# Editing a nanobody against the mercuric resistance operon regulatory protein

The target is the mercuric resistance operon regulatory protein from Cyanophyceae.

Target sequence: MVSLLKIGDIAKQTGVSVGTLRYYETLQLIFPEERGDNRYRYYDNNTIQQVGFIKKAQSLGFSLEEIRQILEVTDHGEPPCDLVKTLLAHKIKELNLKIKDMMTFKSELERYSEQWSAISEDNKIDALCPLIASVER

Starting nanobody, numbered sequentially: EVQLQASGGGLVQAGGSLRLSCAASRSISYMLRMGWYRQAPGKQRELVASITSNGVTTYPDSVKGRFAISRDNAENTVYLQMNSLKPEDTAVYYCNTKTWLGRQFWGQGTQVTVSS

Predicted starting complex, target first:
Amino acid sequence: MVSLLKIGDIAKQTGVSVGTLRYYETLQLIFPEERGDNRYRYYDNNTIQQVGFIKKAQSLGFSLEEIRQILEVTDHGEPPCDLVKTLLAHKIKELNLKIKDMMTFKSELERYSEQWSAISEDNKIDALCPLIASVER
Amino acid sequence: EVQLQASGGGLVQAGGSLRLSCAASRSISYMLRMGWYRQAPGKQRELVASITSNGVTTYPDSVKGRFAISRDNAENTVYLQMNSLKPEDTAVYYCNTKTWLGRQFWGQGTQVTVSS
């Protein structure tokens, strides 16, 4: 007889909170084992493995919606790897754009820092902080 | 949608053997679990054997040591080798798959009858 698990048992074994597991269920990432006569939700041991996959994918920065798309490919007996590669490439591209933006912003701050280091006590701006007041725009 | 077709049932004397086959319409390599269930008249359907994607097998005590599940990913087929059959093994046997989203698909049953 394969043991059935309550949601609390899954939480203990996976380290994922009950609230998060309920959220996974609402997103159709996990399903209760039985819908029949029993009013209580039970899950089989395979649910531990499913939740483990979701946690690992989240640690790589995949959203739960992306994870659902990956798992949905396997519902049809198809390999998910091409989709995973495509989604990962998109994430790397997005990260590269953010890094570029952050580097540009860092360069702007470095210019202000250099400019403000050169400002003498003859600064004619009378404000709470003349440095901030001097920012153009 | 995964379609499953079970075959290999029949009439056998106590102590005999049968090998059931379950052919899947799609690759089984990416299924979370494949399994065999049985249902005798007037009884609830019960698990007989399961095999996970990473090869872990599970059997209830009633068949442990007598039944063996195996899979052939290249042929998209799951097998149930049933040895030392007893009259209480008489049932309709169903194959089943569980996907990584936890959805289940069932084959039609194949009758196994074990005479005393």

Structures and binding effects alike are computed here; no experimental measurement was used.

## Isoleucine in place of Leu32, tyrosine in place of Leu101

Leu32, in CDR1, packs against the target's Asn46, Gln49 and Gln50. Leu101, in CDR3, sits among the target's Leu29, Leu71, Glu72 and Asp75.

Predicted binding is essentially unchanged, and neither edit is carried forward. Ile32 keeps only Asn46. Tyr101 still packs on Leu71, Glu72 and Asp75, adds Gln28 and Phe31, and its side chain hydrogen-bonds to the backbone of Gln28. The narrower contact at 32 may offset the wider one at 101.

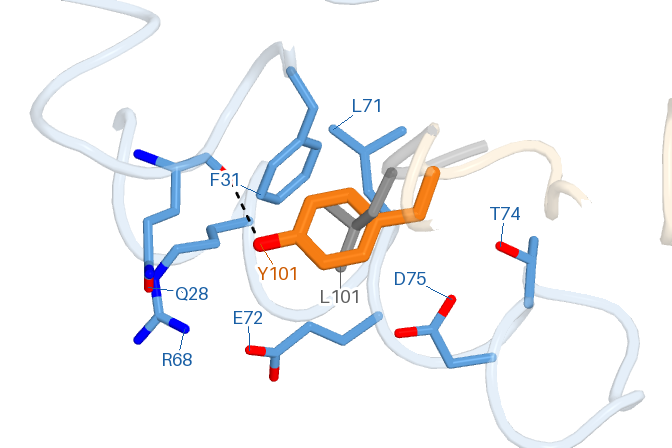
Tyrosine (orange) in place of Leu101 (gray), with target residues including Gln28, Phe31, Leu71 and Asp75 in blue. These views use one predicted model apiece and draw its polar contacts as dashes; only those that persist from model to model count as bonds in the text.

## Arginine in place of Leu101, glutamate in place of Gln104

Leu101 is again the starting residue, packed on Leu29, Leu71, Glu72 and Asp75 of the target. Gln104, also in CDR3, hydrogen-bonds to the target's Glu33.

This variant ranks far worse, so the best design so far stays as it was. The model settles on no reliable binding position, and no new contacts can be read. One likely problem is Glu104, which would put a negative charge where Gln104 met the acidic Glu33, but the two edits are not separated.

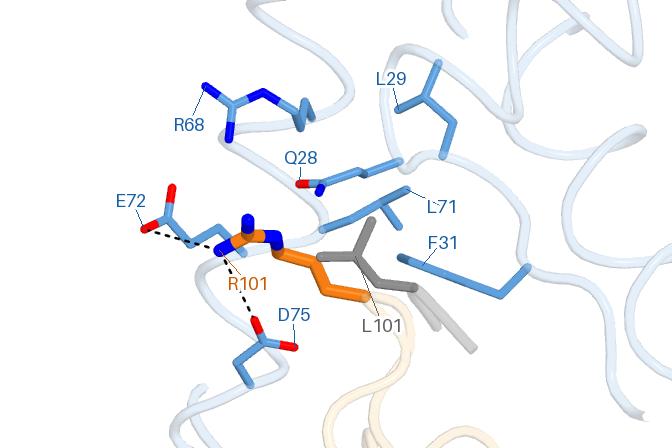
Arginine in place of Leu101, drawn with target residues including Leu29, Leu71, Glu72 and Asp75.

## Glutamine in place of Leu32, serine in place of Arg33

Both edits fall in CDR1. Leu32 packs on the target's Asn46, Gln49 and Gln50; Arg33 packs on Asn46 and hydrogen-bonds to it.

The pair is predicted to weaken binding and is dropped. Gln32 gains a hydrogen bond to Gln50 but no longer packs there or on Gln49. Ser33 keeps the hydrogen bond to Asn46 without the packing, and the binder's Trp100 loses the target's Phe53. The reduced packing probably costs more than the new polar contact returns.

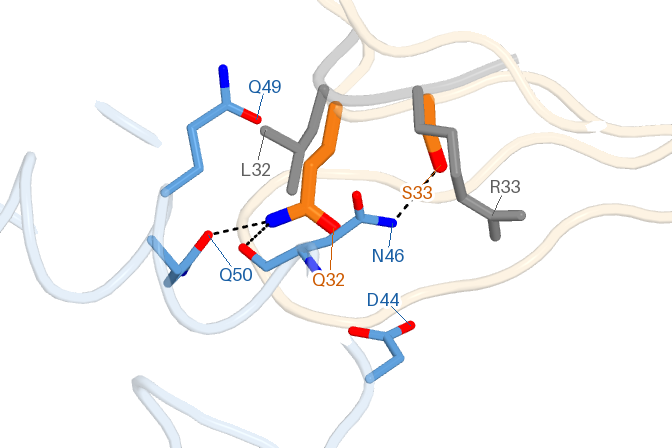
Glutamine in place of Leu32 and serine in place of Arg33, with the target's Asp44, Asn46, Gln49 and Gln50.

## Asparagine in place of Ser53, tyrosine in place of Leu101

Ser53, in CDR2, only grazes the target's Gln49. Leu101 has the hydrophobic and acidic surroundings already described.

The predicted effect is negative, and neither edit is kept. Asn53 makes no steady contact. Tyr101 again gains Gln28 and Phe31, and now also lies against Arg68. Those added contacts do not explain the decline; they show only that a larger contact area at 101 does not guarantee a better prediction.

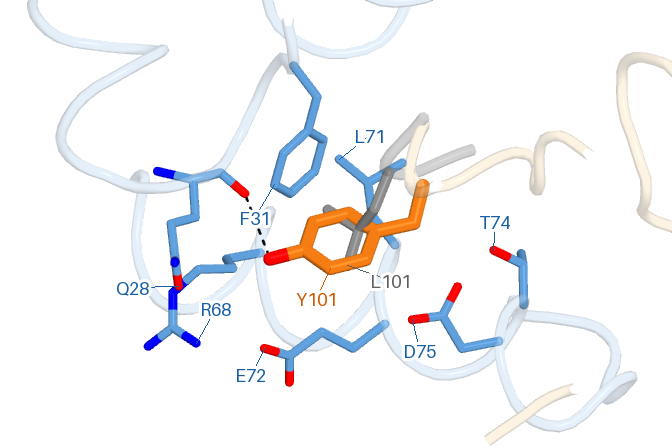
Tyrosine in place of Leu101 in the variant that also carries Asn53, with target residues including Gln28, Phe31, Arg68 and Asp75.

## Isoleucine in place of Thr99, valine in place of Arg103

Thr99, in CDR3, packs on the target's Asp75 and hydrogen-bonds to it. Arg103 forms a salt bridge with the same aspartate and packs on Phe31, though it also lies near the like-charged Arg68.

This variant ranks worse, and the best design so far is retained. Ile99 still packs on Asp75 but loses the hydrogen bond, while Val103 has no steady contact. Both edits remove polar or charged partners from an acidic residue, a plausible reason for the loss.

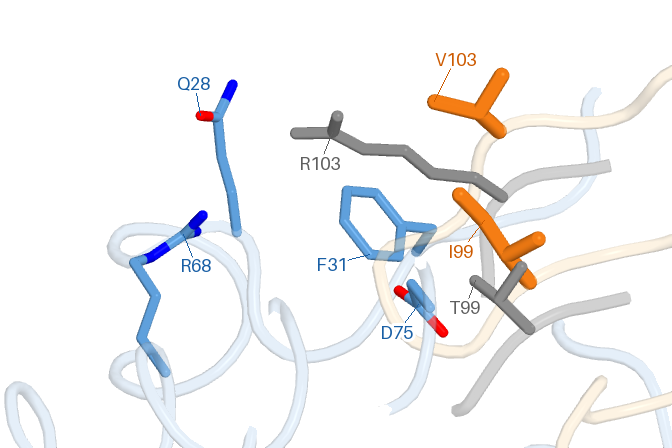
Isoleucine in place of Thr99 and valine in place of Arg103, near the target's Gln28, Phe31, Arg68 and Asp75.

## Histidine in place of Arg26, methionine in place of Trp100

Arg26, in CDR1, packs on the target's His76. Trp100, in CDR3, packs on Gln49, Gln50, Phe53 and Thr74, and its backbone hydrogen-bonds to Gln50.

The pair is expected to hurt binding badly, and it is not adopted. No dependable pose emerges, so the new contacts are unknown. Loss of the broad aromatic surface at 100 is a likely contributor, though His26 could share the blame.

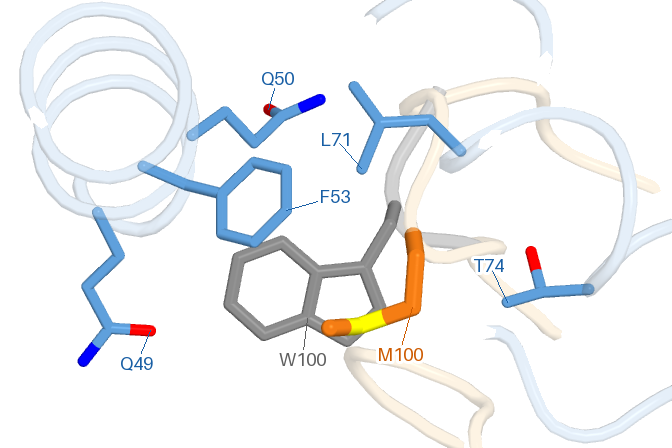
Methionine in place of Trp100, with the target's Gln49, Gln50, Phe53, Leu71 and Thr74.

## Phenylalanine in place of Tyr30, lysine in place of Arg33

Tyr30, in CDR1, packs on the target's Thr74, Glu78, Pro79 and Pro80. Arg33 packs on Asn46 and hydrogen-bonds to it.

Predicted binding holds level, and the best design so far does not change. Phe30 packs on the same residues as Tyr30. Lys33 gives up Asn46 for a salt bridge with the target's Asp44, while the binder's Lys98 loses its own bridge to that aspartate. The conserved aromatic packing and this exchange of charge contacts fit a neutral result.

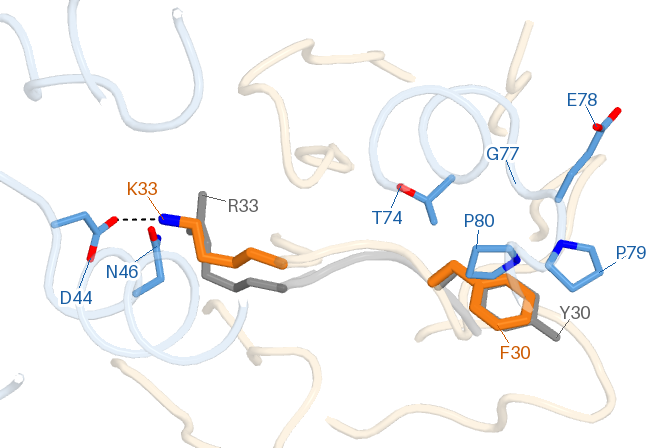
Phenylalanine in place of Tyr30 and lysine in place of Arg33, with target residues including Asp44, Asn46, Pro79 and Pro80.

## Phenylalanine in place of Met31, aspartate in place of Thr99

Met31, in CDR1, lies at the edge of the target's Thr74, Asp75 and Gly77. Thr99 packs on Asp75 and hydrogen-bonds to it.

This variant ranks far worse and goes no further. The model gives no trustworthy bound arrangement. Asp99 would bring a negative charge to the place where Thr99 met the target's Asp75, so repulsion is a reasonable suspicion; the part played by Phe31 cannot be isolated.

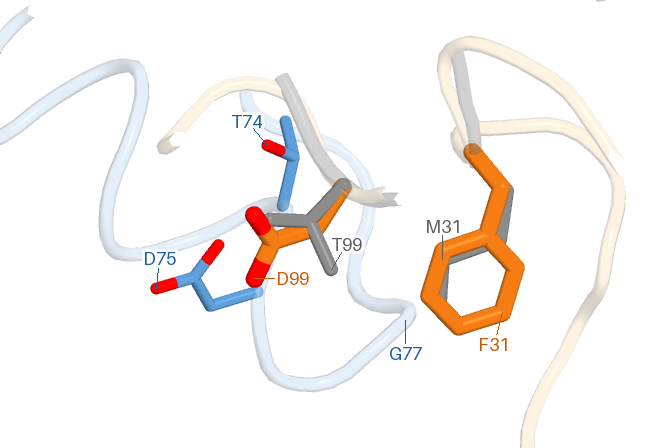
Aspartate in place of Thr99 and phenylalanine in place of Met31, laid onto the earlier design's pose beside the target's Thr74, Asp75 and Gly77.

## Arginine in place of Tyr30, glutamate in place of Leu101

Tyr30 packs on the target's Thr74, Glu78, Pro79 and Pro80. Leu101 packs on Leu29, Leu71, Glu72 and Asp75.

A large loss of binding is predicted, and both edits are discarded. Again no reliable pose is found. Glu101 would face the acidic Glu72 and Asp75, while Arg30 would replace an aromatic ring beside two prolines. Either change could be harmful, and the result does not tell them apart.

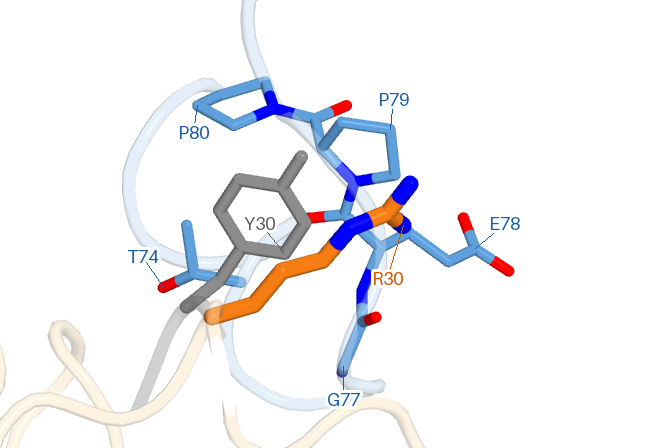
Arginine in place of Tyr30, laid onto the earlier design's pose near the target's Thr74, Gly77, Glu78, Pro79 and Pro80.

## Lysine in place of Arg33, proline in place of Thr99

Arg33 touches the target's Asn46 through packing and a hydrogen bond. Thr99 makes the same two kinds of contact with Asp75.

The variant ranks about level with the best design so far, which remains in place. Lys33 preserves both contacts with Asn46. Pro99 keeps its packing on Asp75 but not the hydrogen bond; meanwhile the backbone of the binder's Trp100 forms one to Asp75. That substitution of one hydrogen bond for another may help explain the small net effect.

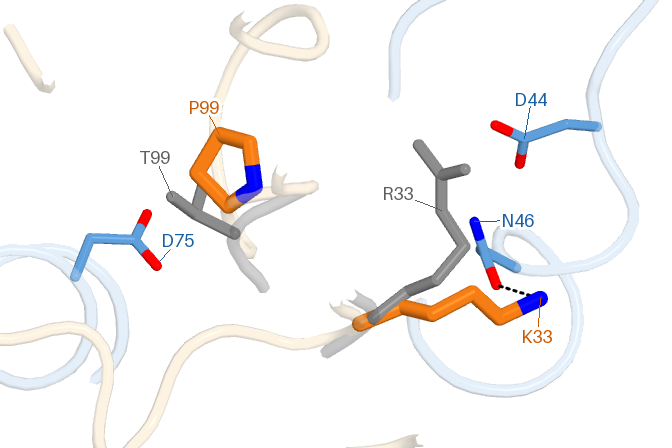
Proline in place of Thr99 and lysine in place of Arg33, with the target's Asp44, Asn46 and Asp75.

## Leucine in place of Arg33, leucine in place of Gly102

Arg33 packs on and hydrogen-bonds to the target's Asn46. Gly102, in CDR3, makes only slight contact with Phe31 and Gln50.

Predicted binding is reduced, and neither leucine is carried forward. Leu33 merely brushes Asn46, whereas Leu102 packs on Gln50. Elsewhere, the binder's Lys98 loses its salt bridge with the target's Glu33. A nonpolar side chain at 33 cannot replace the lost hydrogen bond, which may outweigh the gain at 102.

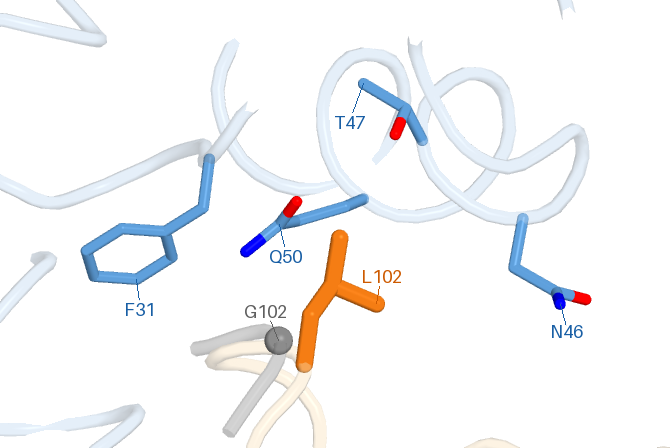
Leucine in place of Gly102, with the target's Phe31, Asn46, Thr47 and Gln50.

## Proline in place of Tyr30, proline in place of Lys98

Tyr30 packs on the target's Thr74, Glu78, Pro79 and Pro80. Lys98, in CDR3, forms salt bridges with Glu33 and Asp44 and packs on Asn46.

This pair is predicted to weaken binding, so it is set aside. The nanobody adopts a different pose, in which neither proline has a steady target contact. The variant lacks both an aromatic anchor and a positive charge that met two acids, a likely but unseparated pair of losses.

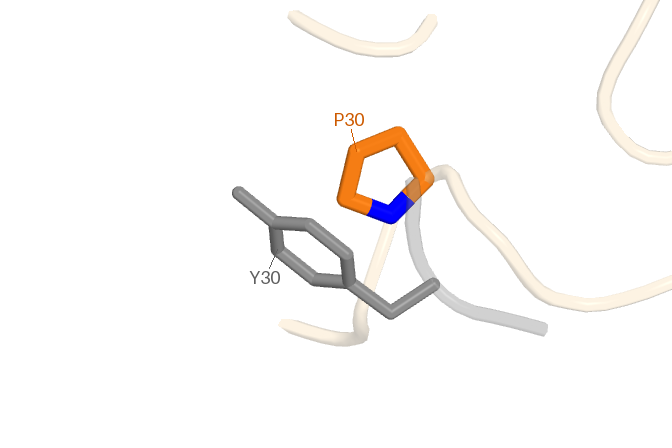
Proline in place of Tyr30, with the old binder laid onto the new pose and no target residue close enough to be drawn.

## Asparagine in place of Gly102, lysine in place of Arg103

Gly102 lightly touches the target's Phe31 and Gln50. Arg103 packs on Phe31 and bridges to Asp75, with Arg68 nearby as a like charge.

This variant ranks better and becomes the best design so far; Asn102 and Lys103 are both carried forward. Asn102 now packs on Phe31, which may help. Lys103 makes only marginal contact with His76 and loses the modelled salt bridge, so the contacts do not fully explain the improvement.

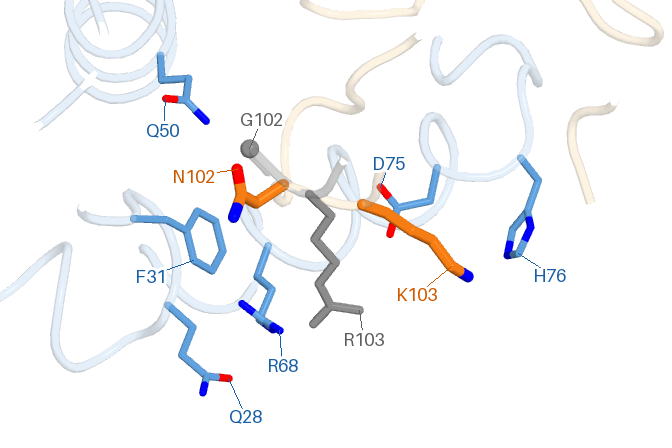
Lysine in place of Arg103 and asparagine in place of Gly102, with target residues including Phe31, Gln50, Arg68 and Asp75.

## Tyrosine in place of Arg26, lysine in place of Ser53

In the updated design, Arg26 lightly touches the target's His76, Gly77 and Glu78, and Ser53 hydrogen-bonds to Gln49.

The predicted effect is negative; the design with Asn102 and Lys103 stands. Tyr26 packs on His76 and Gly77, but Lys53 barely reaches Asn46 and no longer bonds to Gln49. The binder's Leu32 and Trp100 also lose their packing on Gln49. Weaker contact around that glutamine may outweigh the gain at 26.

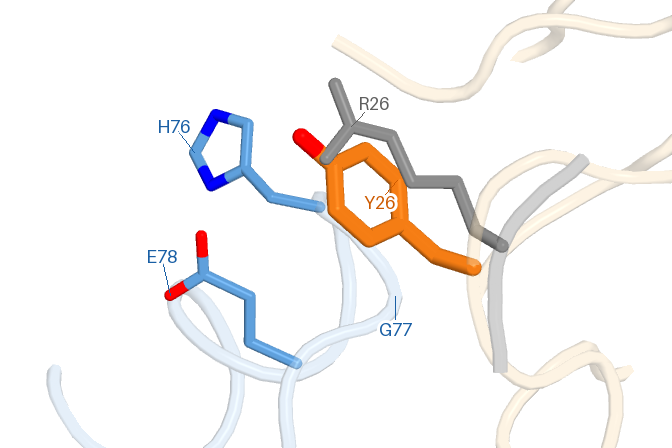
Tyrosine in place of Arg26, with the target's His76, Gly77 and Glu78.

## Glutamate in place of Arg33, alanine in place of Thr52

Arg33 now packs on the target's Asn46 without a modelled hydrogen bond. Thr52, in CDR2, hydrogen-bonds to Gln49.

Together these edits are predicted to strengthen binding, and both join the best design so far. Glu33 hydrogen-bonds to Asn46, despite lying near the like-charged Asp44. Ala52 gives up the bond to Gln49 and touches it only lightly, while the binder's Asn54 begins to pack there. The new polar contact at 33 may contribute, but the pair does not reveal which edit matters more.

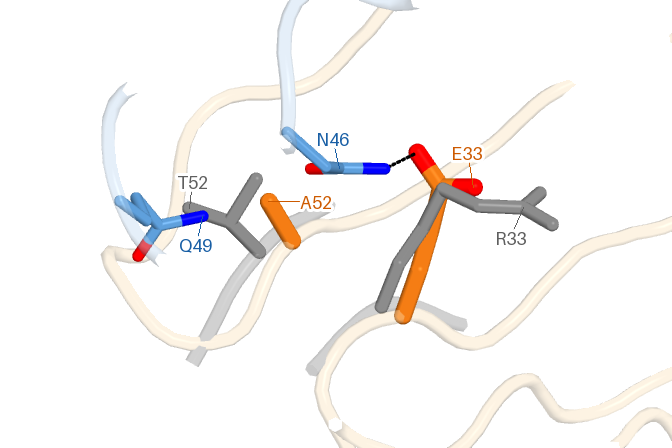
Glutamate in place of Arg33 and alanine in place of Thr52, with the target's Asn46 and Gln49.

## Asparagine in place of Ser53, arginine in place of Leu101

Ser53 hydrogen-bonds to the target's Gln49. Leu101 packs on Leu71, Glu72 and Asp75.

Predicted binding is roughly unchanged, and neither edit is adopted. Asn53 only skims Gln49. Arg101 forms salt bridges with Glu72 and Asp75 and hydrogen-bonds to Gln28, but also approaches the positively charged Arg68. That unfavorable charge and the weaker contact at 53 may offset the new attractions.

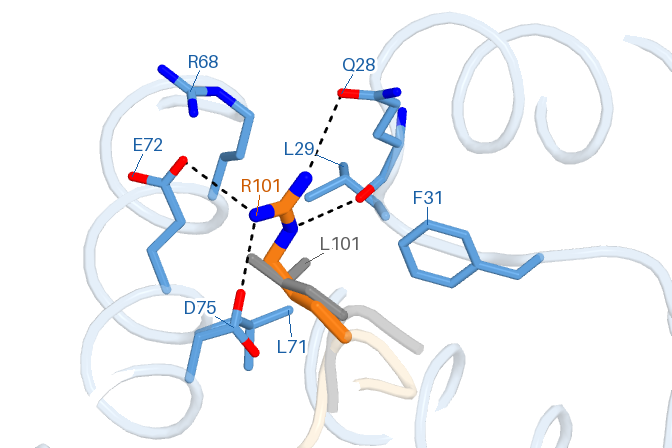
Arginine in place of Leu101, with target residues including Gln28, Arg68, Glu72 and Asp75.

## The overall best design

The overall best design carries Glu33, Ala52, Asn102 and Lys103, and ranks far better than the starting nanobody. Its modelled interface is only moderately certain.

Final nanobody sequence: EVQLQASGGGLVQAGGSLRLSCAASRSISYMLEMGWYRQAPGKQRELVASIASNGVTTYPDSVKGRFAISRDNAENTVYLQMNSLKPEDTAVYYCNTKTWLNKQFWGQGTQVTVSS

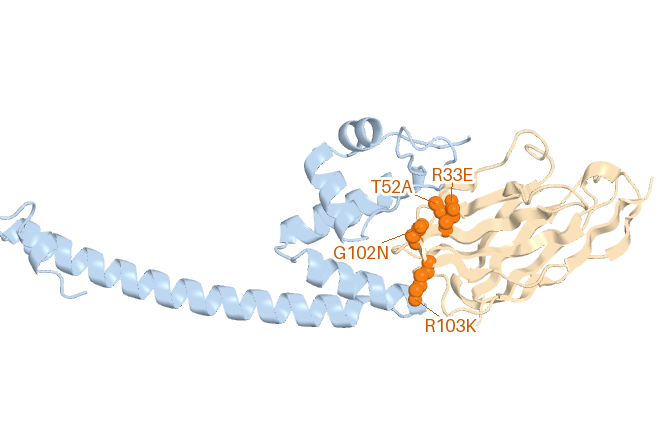
The whole final complex, with the target pale blue, the binder pale orange, and the side chains that differ from the start shown as orange spheres.

## What this target wants from a binder

The predictions favor an aromatic residue at 30, against the target's Thr74, Glu78 and prolines: tyrosine and phenylalanine make the same contacts, while variants with arginine or proline do worse. They also favor keeping Trp100 on the patch formed by Gln49, Gln50 and Phe53, and Leu32 beside it, although each was tested only in company.

At 33, a polar or charged side chain that reaches Asn46 or Asp44 looks preferable to leucine. Lysine is tolerated, and glutamate belongs to an improved pair; serine's poorer result is clouded by the edit at 32. Lys98 suits the acidic pair Glu33 and Asp44.

Around Asp75, threonine at 99 is a sound choice and proline appears tolerable, while adding aspartate there is a risk. Leu101 remains the safe option: neither tyrosine nor arginine brings a predicted gain, and glutamate would face acidic neighbors. Asn102 and Lys103 are favored as a pair, as are Glu33 and Ala52, without proof that each member helps.

The main things to avoid are extra negative charge beside the target's acids, loss of the aromatic anchors, and the assumption that more contacts always mean better predicted binding.